The target is a transposase family protein from Enterococcus cecorum, or possibly one domain of it: MSLLNNIKKNCPSTTTFIKKLLSIKDDNITFPTYTDALSEEEVHAVPSKVFSGLLSYPENPYCCPKCGVVGSVIKHTPKASLIQMIPYQNVPTYLRLYKQRYRCKDCDHTFSSTTKIVDENCYLSNALKFAILNDLKEKCSMTDIANRYFVSTKT

The starting design is an 85-residue minibinder: SKMTEEEERKMREERIKELMALIEQLEPIGKVVLNQLESAIEKAQKTKSKKEKRELTRQIVQLRGQAMDLLEAKQKLDREIMELA

The two are predicted to dock like this:
Amino acid sequence: MSLLNNIKKNCPSTTTFIKKLLSIKDDNITFPTYTDALSEEEVHAVPSKVFSGLLSYPENPYCCPKCGVVGSVIKHTPKASLIQMIPYQNVPTYLRLYKQRYRCKDCDHTFSSTTKIVDENCYLSNALKFAILNDLKEKCSMTDIANRYFVSTKT
Amino acid sequence: SKMTEEEERKMREERIKELMALIEQLEPIGKVVLNQLESAIEKAQKTKSKKEKRELTRQIVQLRGQAMDLLEAKQKLDREIMELA
């Protein structure tokens, strides 16, 4: 059975729980039941916790953002993005966010659903960035920060 | 074995009900933990006291750990139910 099909099945109680746990404030992000929503996987050869969720608009966009034709937008295959989150109990933690994509039937423009929890073309959540910035204010070394958050010293 | 197929089925059904009840007992605990977590985050964002901010930050880490433990406990109970079904 496809993991994506299970991820698309919103479980409201799990969604509420995980969003509060991860400090996610985006109404368009949902999670399946906790059996499907949390997995333990190796990421970069390190045992990690991975949350799997869906980013999708409640309704298809009214018109194509490129050509403007009304009613032309249909769903396109979701694409997964792996976003690094704040670790829990010294275990690296990630969000595998399946981003619903859309296609205009008239001009074939494709585009993705978006979220403010991560900047465009970035793999670190904004919550993780904020945590790192706060630790820099506390005079933590870059090495201490890298070890605490499982990030390279280049970040 | 002394047990019939019907007796084995009833035992599985009774165990599933026990596991569902345990999951339901975890729900109010999870709600309290998450409410405390949200409150601590809000207070930490608003406070100007360095001492209070450090104390709240420590509390936030502990509450997030508790929330993770509860989520994993629910997951383990769900897996046991799926194996019995």

The target site combines nonpolar and aromatic residues (Phe17, Ile18, Leu21, Tyr34, Leu38, Phe51 and Tyr88) with polar ones such as Lys20, Thr35, Glu40 and Lys49. The binder's first helix rests Leu34 and Glu38 against target Lys20, while its second lays Met68, Leu71 and Gln75 across the site. All structures and outcomes here are computed, and none has been tested experimentally. Each variant is compared with the parent sequence, meaning the best design up to that point.

The binder with K31Y, K53R and M82E is predicted to be a stronger hit than the starting design. Lys31, on the first helix, had no steady contact, whereas Tyr31 packs on target Thr16 and hydrogen-bonds to the backbone of Ser13. Binder Arg53 adds a salt bridge to target Glu138, and Glu82 lies against target Thr35 as Met82 did. The new contacts plausibly help, though their shares cannot be separated. All three replacements enter the parent sequence.

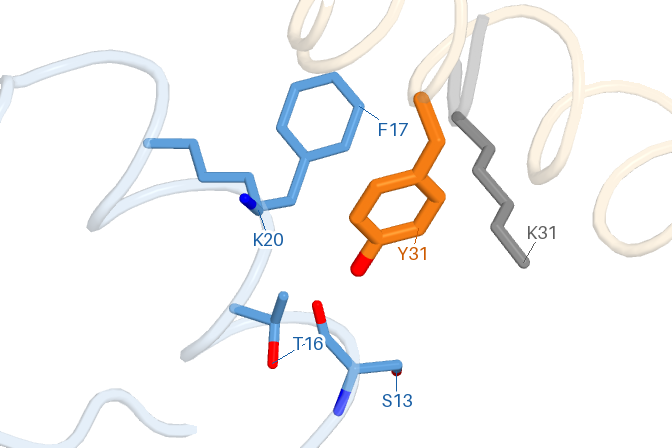
K31Y, with the old side chain gray, the new one orange, and target Ser13, Thr16, Phe17 and Lys20 blue. In every panel, a dashed line is a polar contact in that particular model; the description keeps to bonds found in a majority of the models.

The binder bearing A21G, E24D and A67L is modelled as engaging the target far less tightly than the parent does. Binder Ala21 and Glu24 had no steady contacts, and Ala67, on the second helix, only grazed target Phe17 and Leu21. The variant cannot be placed reliably on the target, so no contacts explain the result, and it is dropped.

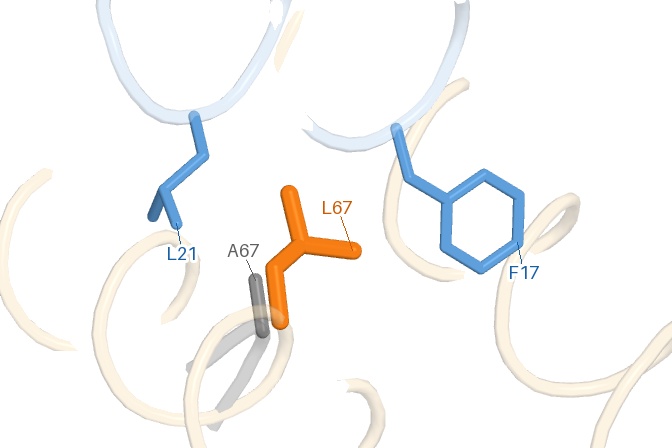
A67L beside target Phe17 and Leu21.

Under R79D, predicted affinity goes down sharply. Arg79, late in the second helix, packed on target Thr35. The short aspartate hydrogen-bonds to that residue instead, and the binder's contacts with target Gln89 disappear. A new hydrogen bond apparently does not make up for the long side chain's packing, and Arg79 stays.

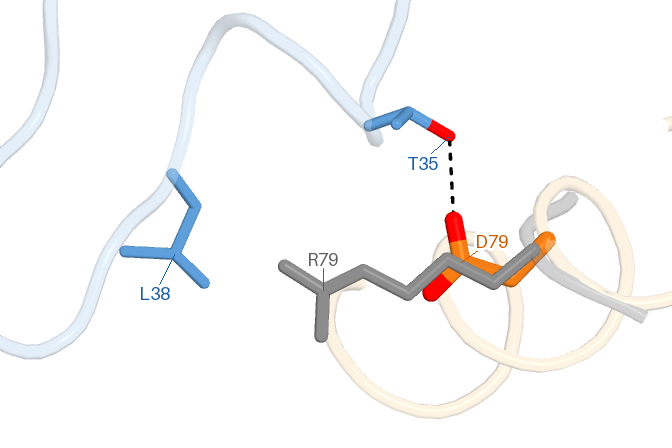
R79D beside target Thr35 and Leu38.

With E72L, predicted binding worsens. Binder Glu72 sat near the like charge of target Glu40 but formed a salt bridge with Lys49. Leucine removes both interactions and packs on target Leu38. The salt bridge seems worth more than the repulsion it brings, so the parent keeps its glutamate.

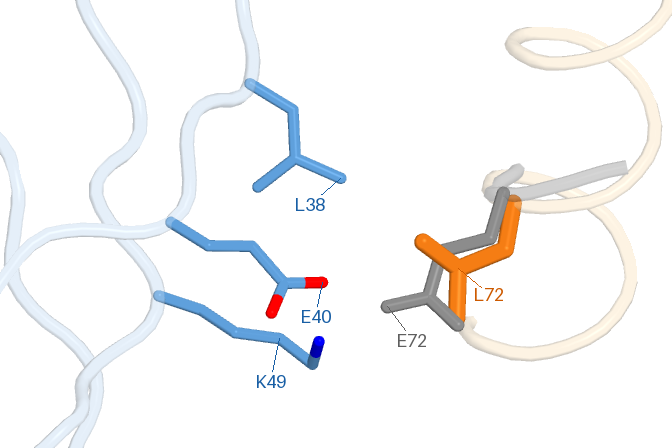
E72L among target Leu38, Glu40 and Lys49.

In the L34A variant, modelled recognition of the target is poorer than in the parent. Binder Leu34 covered target Phe17, Lys20 and Leu21, and alanine no longer reaches Leu21. Some contacts with target Tyr88 and Gln89 go too. The smaller side chain probably leaves nonpolar surface underfilled in this setting, and the variant is set aside.

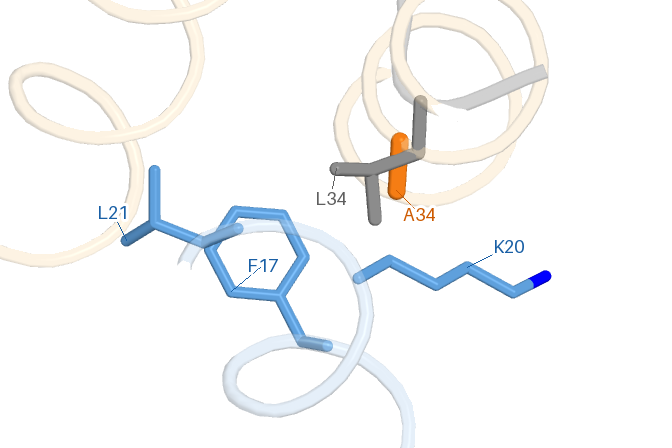
L34A facing target Phe17, Lys20 and Leu21.

Combining I41N, R64L and Q75M gives a much weaker predicted hit, with no dependable bound structure. In the parent, Ile41 brushes target Ser23, Arg64 packs on target Ile86 and Tyr88, and Gln75 hydrogen-bonds to the target backbone at Tyr34, Thr35 and Leu38. Methionine cannot reproduce those amide bonds, which makes it a suspect, but the other replacements may contribute. None is kept.

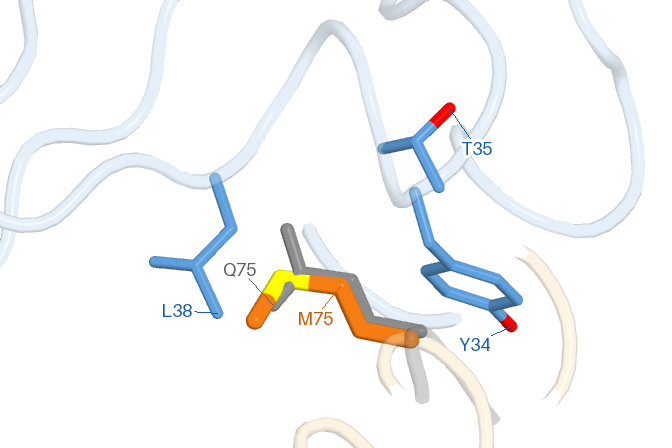
Q75M near target Tyr34, Thr35 and Leu38.

The binder bearing A67L alone is expected to engage the target far less tightly than the parent. Again the complex is too uncertain to read, and this replacement could by itself account for the earlier loss with A21G and E24D. Binder Leu34 already occupies target Phe17 and Leu21, so a leucine at 67 may lack room in this parent. Ala67 remains.

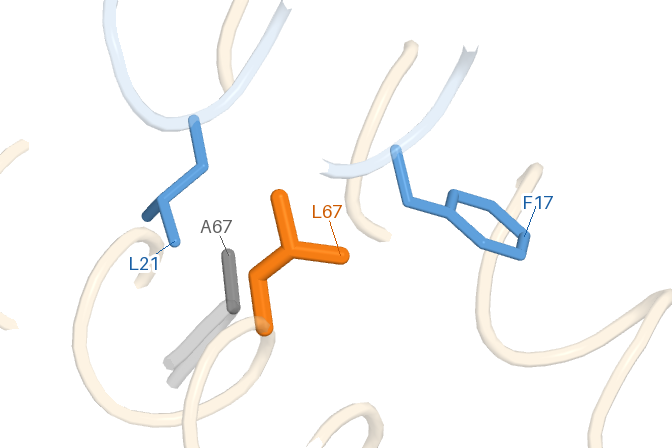
A67L next to target Phe17 and Leu21.

Under R64E, G65Y and M68F, computed affinity falls steeply. Binder Glu64 keeps target Tyr88 but loses Ile86, and Tyr65 packs on target Gln89 where glycine made a backbone hydrogen bond. Phe68 gives up target Leu21 and Phe51, both reached by Met68. A rigid ring may follow this surface less well than flexible methionine, though that replacement is not isolated. The parent stands.

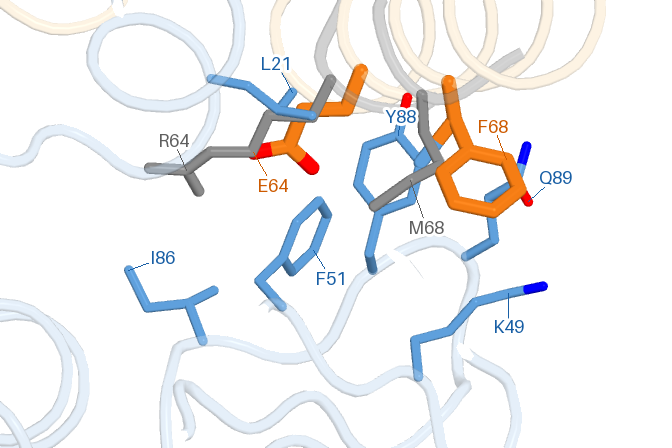
M68F and R64E with target Leu21, Lys49, Phe51, Ile86, Tyr88 and Gln89.

When N35Q, A67G and E82A are made together, predicted binding worsens. Binder position 35 loses its faint touch on target Lys20, and Ala82 leaves target Thr35. Gly67 grazes target Phe17 and Leu21 much as alanine did, but glycine tends to loosen a helix. Lost packing and added flexibility could both matter, and the set is discarded.

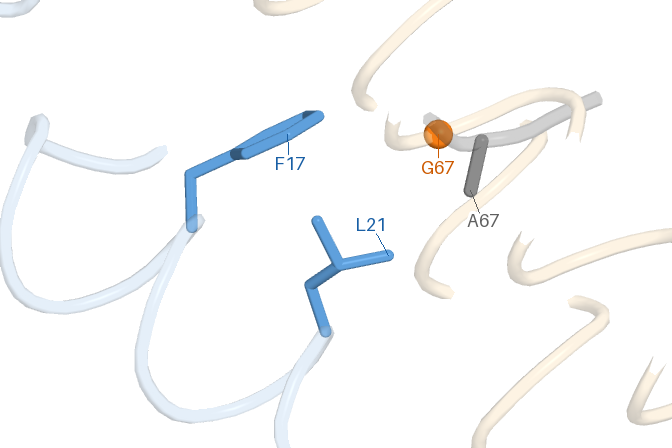
A67G opposite target Phe17 and Leu21.

In the variant with E38Q, E72K and K74H, predicted recognition is far poorer. Binder Gln38 gives up the salt bridge to target Lys20, and Lys72 puts a positive charge beside target Lys49, turning attraction into repulsion. His74 still packs on target Tyr34 but lacks the lysine's hydrogen bond. The loss fits a need for acidic partners at those target lysines, and the parent is retained.

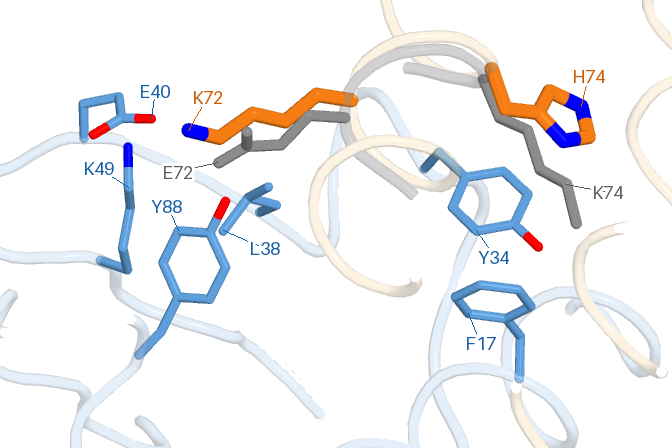
E72K and K74H with target Phe17, Tyr34, Leu38, Glu40, Lys49 and Tyr88.

The binder with R79H is a weaker predicted hit than the parent. Histidine hardly reaches target Thr35, on which arginine packed, and binder Met68 loses target Gln89. Together with the aspartate result, this suggests that position 79 benefits from arginine's reach, and it is left unchanged.

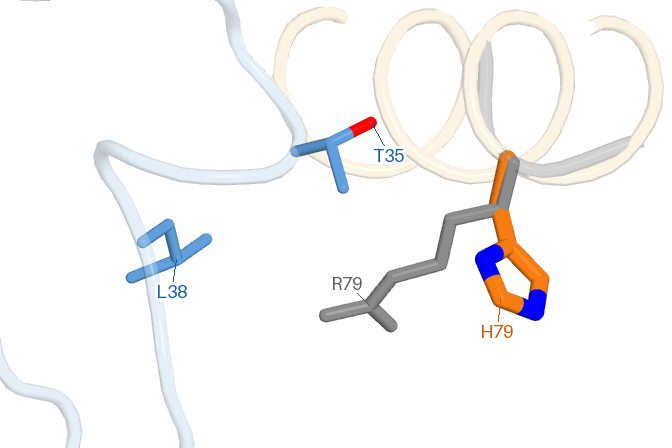
R79H near target Thr35 and Leu38.

The binder bearing L71I is modelled as holding the target much less tightly. Leu71 sits at the center of the interface, against target Phe17, Ile18, Tyr34, Leu38 and Phe51. Isoleucine, equal in size but branched nearer the backbone, loses Ile18 and Leu38. Shape evidently matters here as well as hydrophobicity, and Leu71 stays.

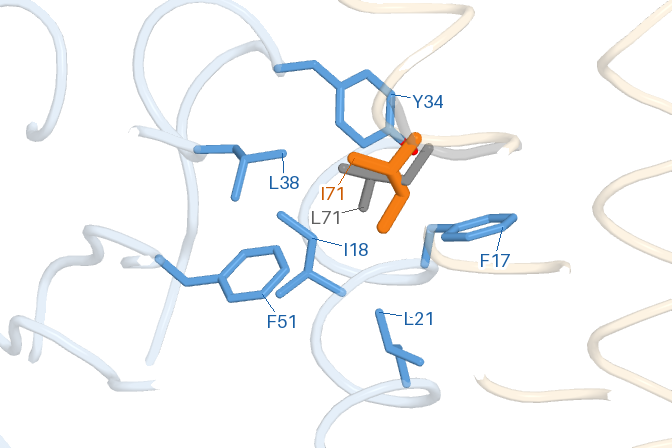
L71I among target Phe17, Ile18, Leu21, Tyr34, Leu38 and Phe51.

Under A67S, predicted affinity goes down. Serine skims target Phe17 and Leu21 just as alanine did, while the binder's contacts with target Gln89 vanish. The local contacts explain little, although a hydroxyl is probably a poor match for these nonpolar neighbors. The replacement is not kept.

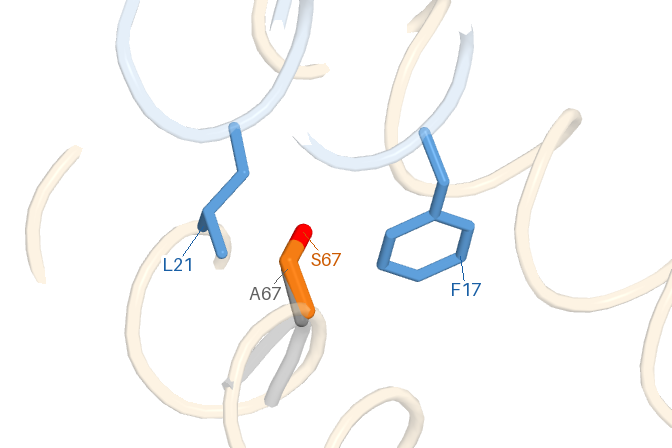
A67S facing target Phe17 and Leu21.

With L34A, E55R and K74A together, predicted binding improves. Binder Ala34 now touches only target Lys20, Arg55 makes no steady contact, and Ala74 packs on target Tyr34 without the lysine's hydrogen bond. Elsewhere, binder Glu27 gains hydrogen bonds to target Ser13 and Tyr34, and Tyr31 reaches target Phe17. Trimming two side chains may let the first helix settle differently. Since L34A alone lowered predicted affinity, the gain appears to depend on one or both companions. This variant becomes the parent sequence.

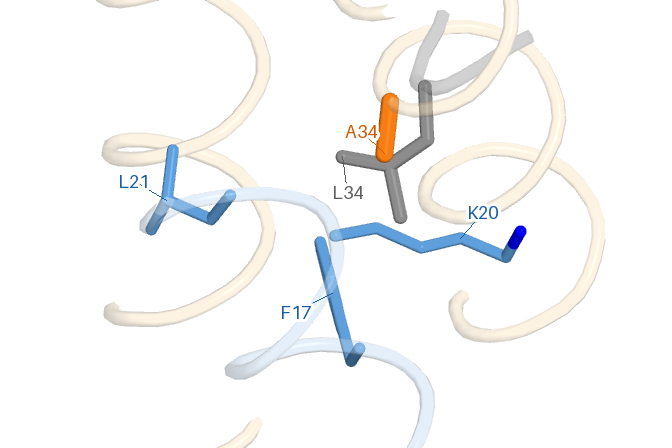
L34A beside target Phe17, Lys20 and Leu21.

In the variant with E38Y, L70Q and D78S, modelled recognition is far poorer than in the new parent. Binder Tyr38 packs on target Lys25, but Gln70 nearly loses target Phe17, which Leu70 covered. Asp78 packed on target Tyr34 and hydrogen-bonded to Thr35, including its backbone, whereas serine scarcely meets either. These losses probably outweigh the added packing, and nothing is carried forward.

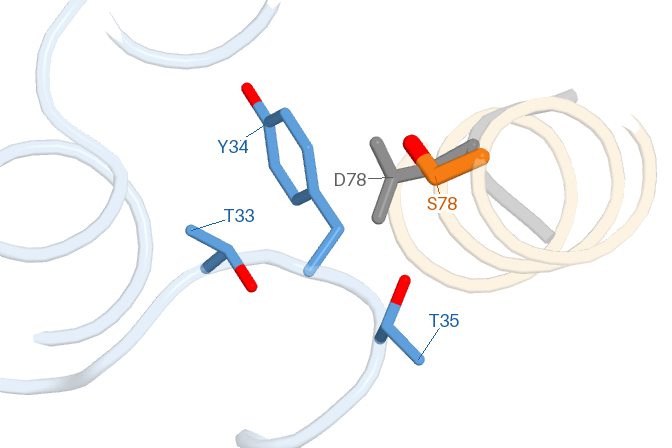
D78S near target Thr33, Tyr34 and Thr35.

The binder with E27N, Q75F and R79T is a far weaker hit by prediction. Asn27 keeps the hydrogen bond to target Tyr34 but not to Ser13. Phe75 packs on target Tyr34, Thr35 and Leu38 without glutamine's bonds to their backbone. Thr79 only brushes target Thr35, and binder Asp78 loses its bonds there too. Dismantling this polar network is the likely cost, and the parent holds.

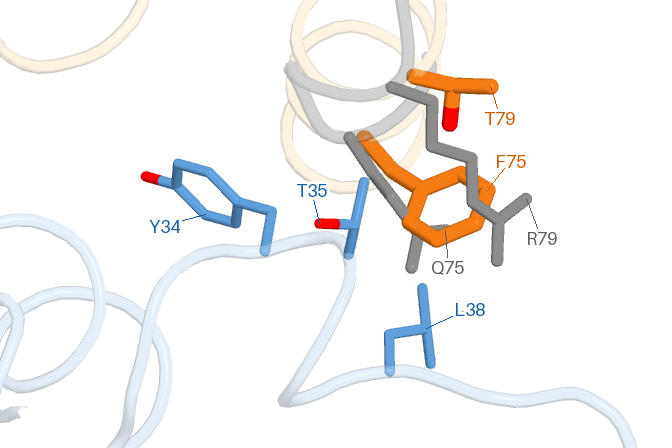
Q75F and R79T against target Tyr34, Thr35 and Leu38.

The binder bearing D78M is expected to engage the target far less tightly. Methionine packs on target Thr35 but forfeits aspartate's hydrogen bonds and its contact with target Tyr34. Binder Glu27 and Tyr31 also lose contacts. This single replacement points to the carboxylate's value, and Asp78 is kept.

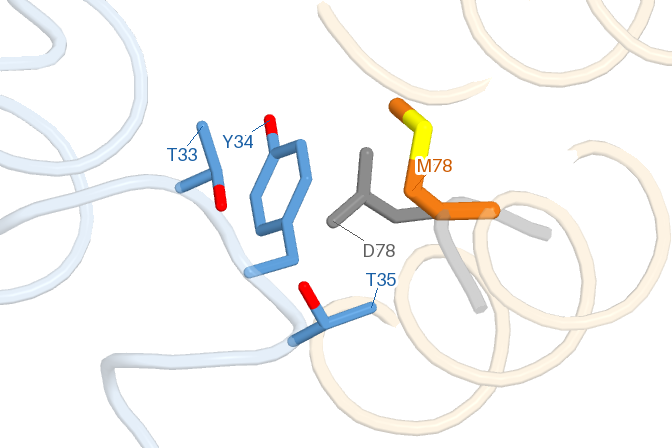
D78M beside target Thr33, Tyr34 and Thr35.

Under A67L, made on the current parent, predicted affinity goes up. Leucine packs on target Phe17 and Leu21, which alanine only grazed. Binder Glu27 and Tyr31 gain packing around target Ser13, although Arg53 loses its salt bridge to target Glu138. The same replacement was very costly before L34A, E55R and K74A were adopted. Most plausibly, shrinking binder Leu34 opened space that Leu67 now fills, though that pairing is not isolated. The replacement is kept.

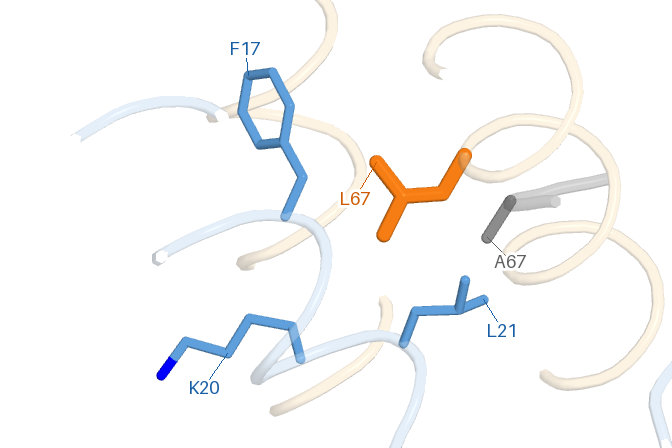
A67L with target Phe17, Lys20 and Leu21.

This variant is the best overall, with a confidently modelled interface and predicted binding far better than at the start. It carries K31Y, L34A, K53R, E55R, A67L, K74A and M82E: SKMTEEEERKMREERIKELMALIEQLEPIGYVVANQLESAIEKAQKTKSKKERRRLTRQIVQLRGQLMDLLEAAQKLDREIEELA

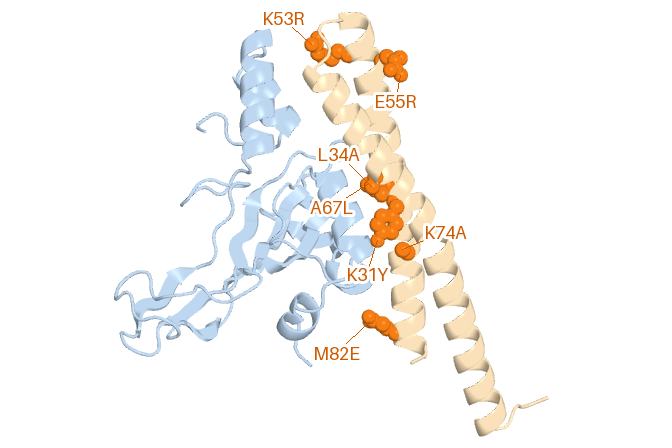
The whole final complex, with the target pale blue, the binder pale orange and the side chains that differ from the start as orange spheres.

The predictions favor a closely fitted nonpolar center on the binder. Leu71 covers target Phe17, Ile18 and Tyr34, Met68 lies on target Phe51 and Tyr88, and Leu67 and Leu70 add packing on target Phe17. Leucine at 67 is favored in the background with alanine at 34 and 74, and strongly disfavored in the one with Leu34 and Lys74, so these positions are best chosen together.

Around that center, the predictions favor specific polar partners: binder Gln75 and Asp78 to hydrogen-bond to the target backbone around Thr35, a long Arg79 to pack there, and Glu72 opposite target Lys49. On the first helix, Glu27 and Tyr31 meet target Ser13 and Phe17, and Glu38 pairs with target Lys20. The evidence is firmest at binder positions 67, 71, 72, 78 and 79, each of which was varied alone. The models argue against isoleucine at 71, serine at 67, a shorter side chain at 79, and trading the acids at 72 or 78 for nonpolar packing.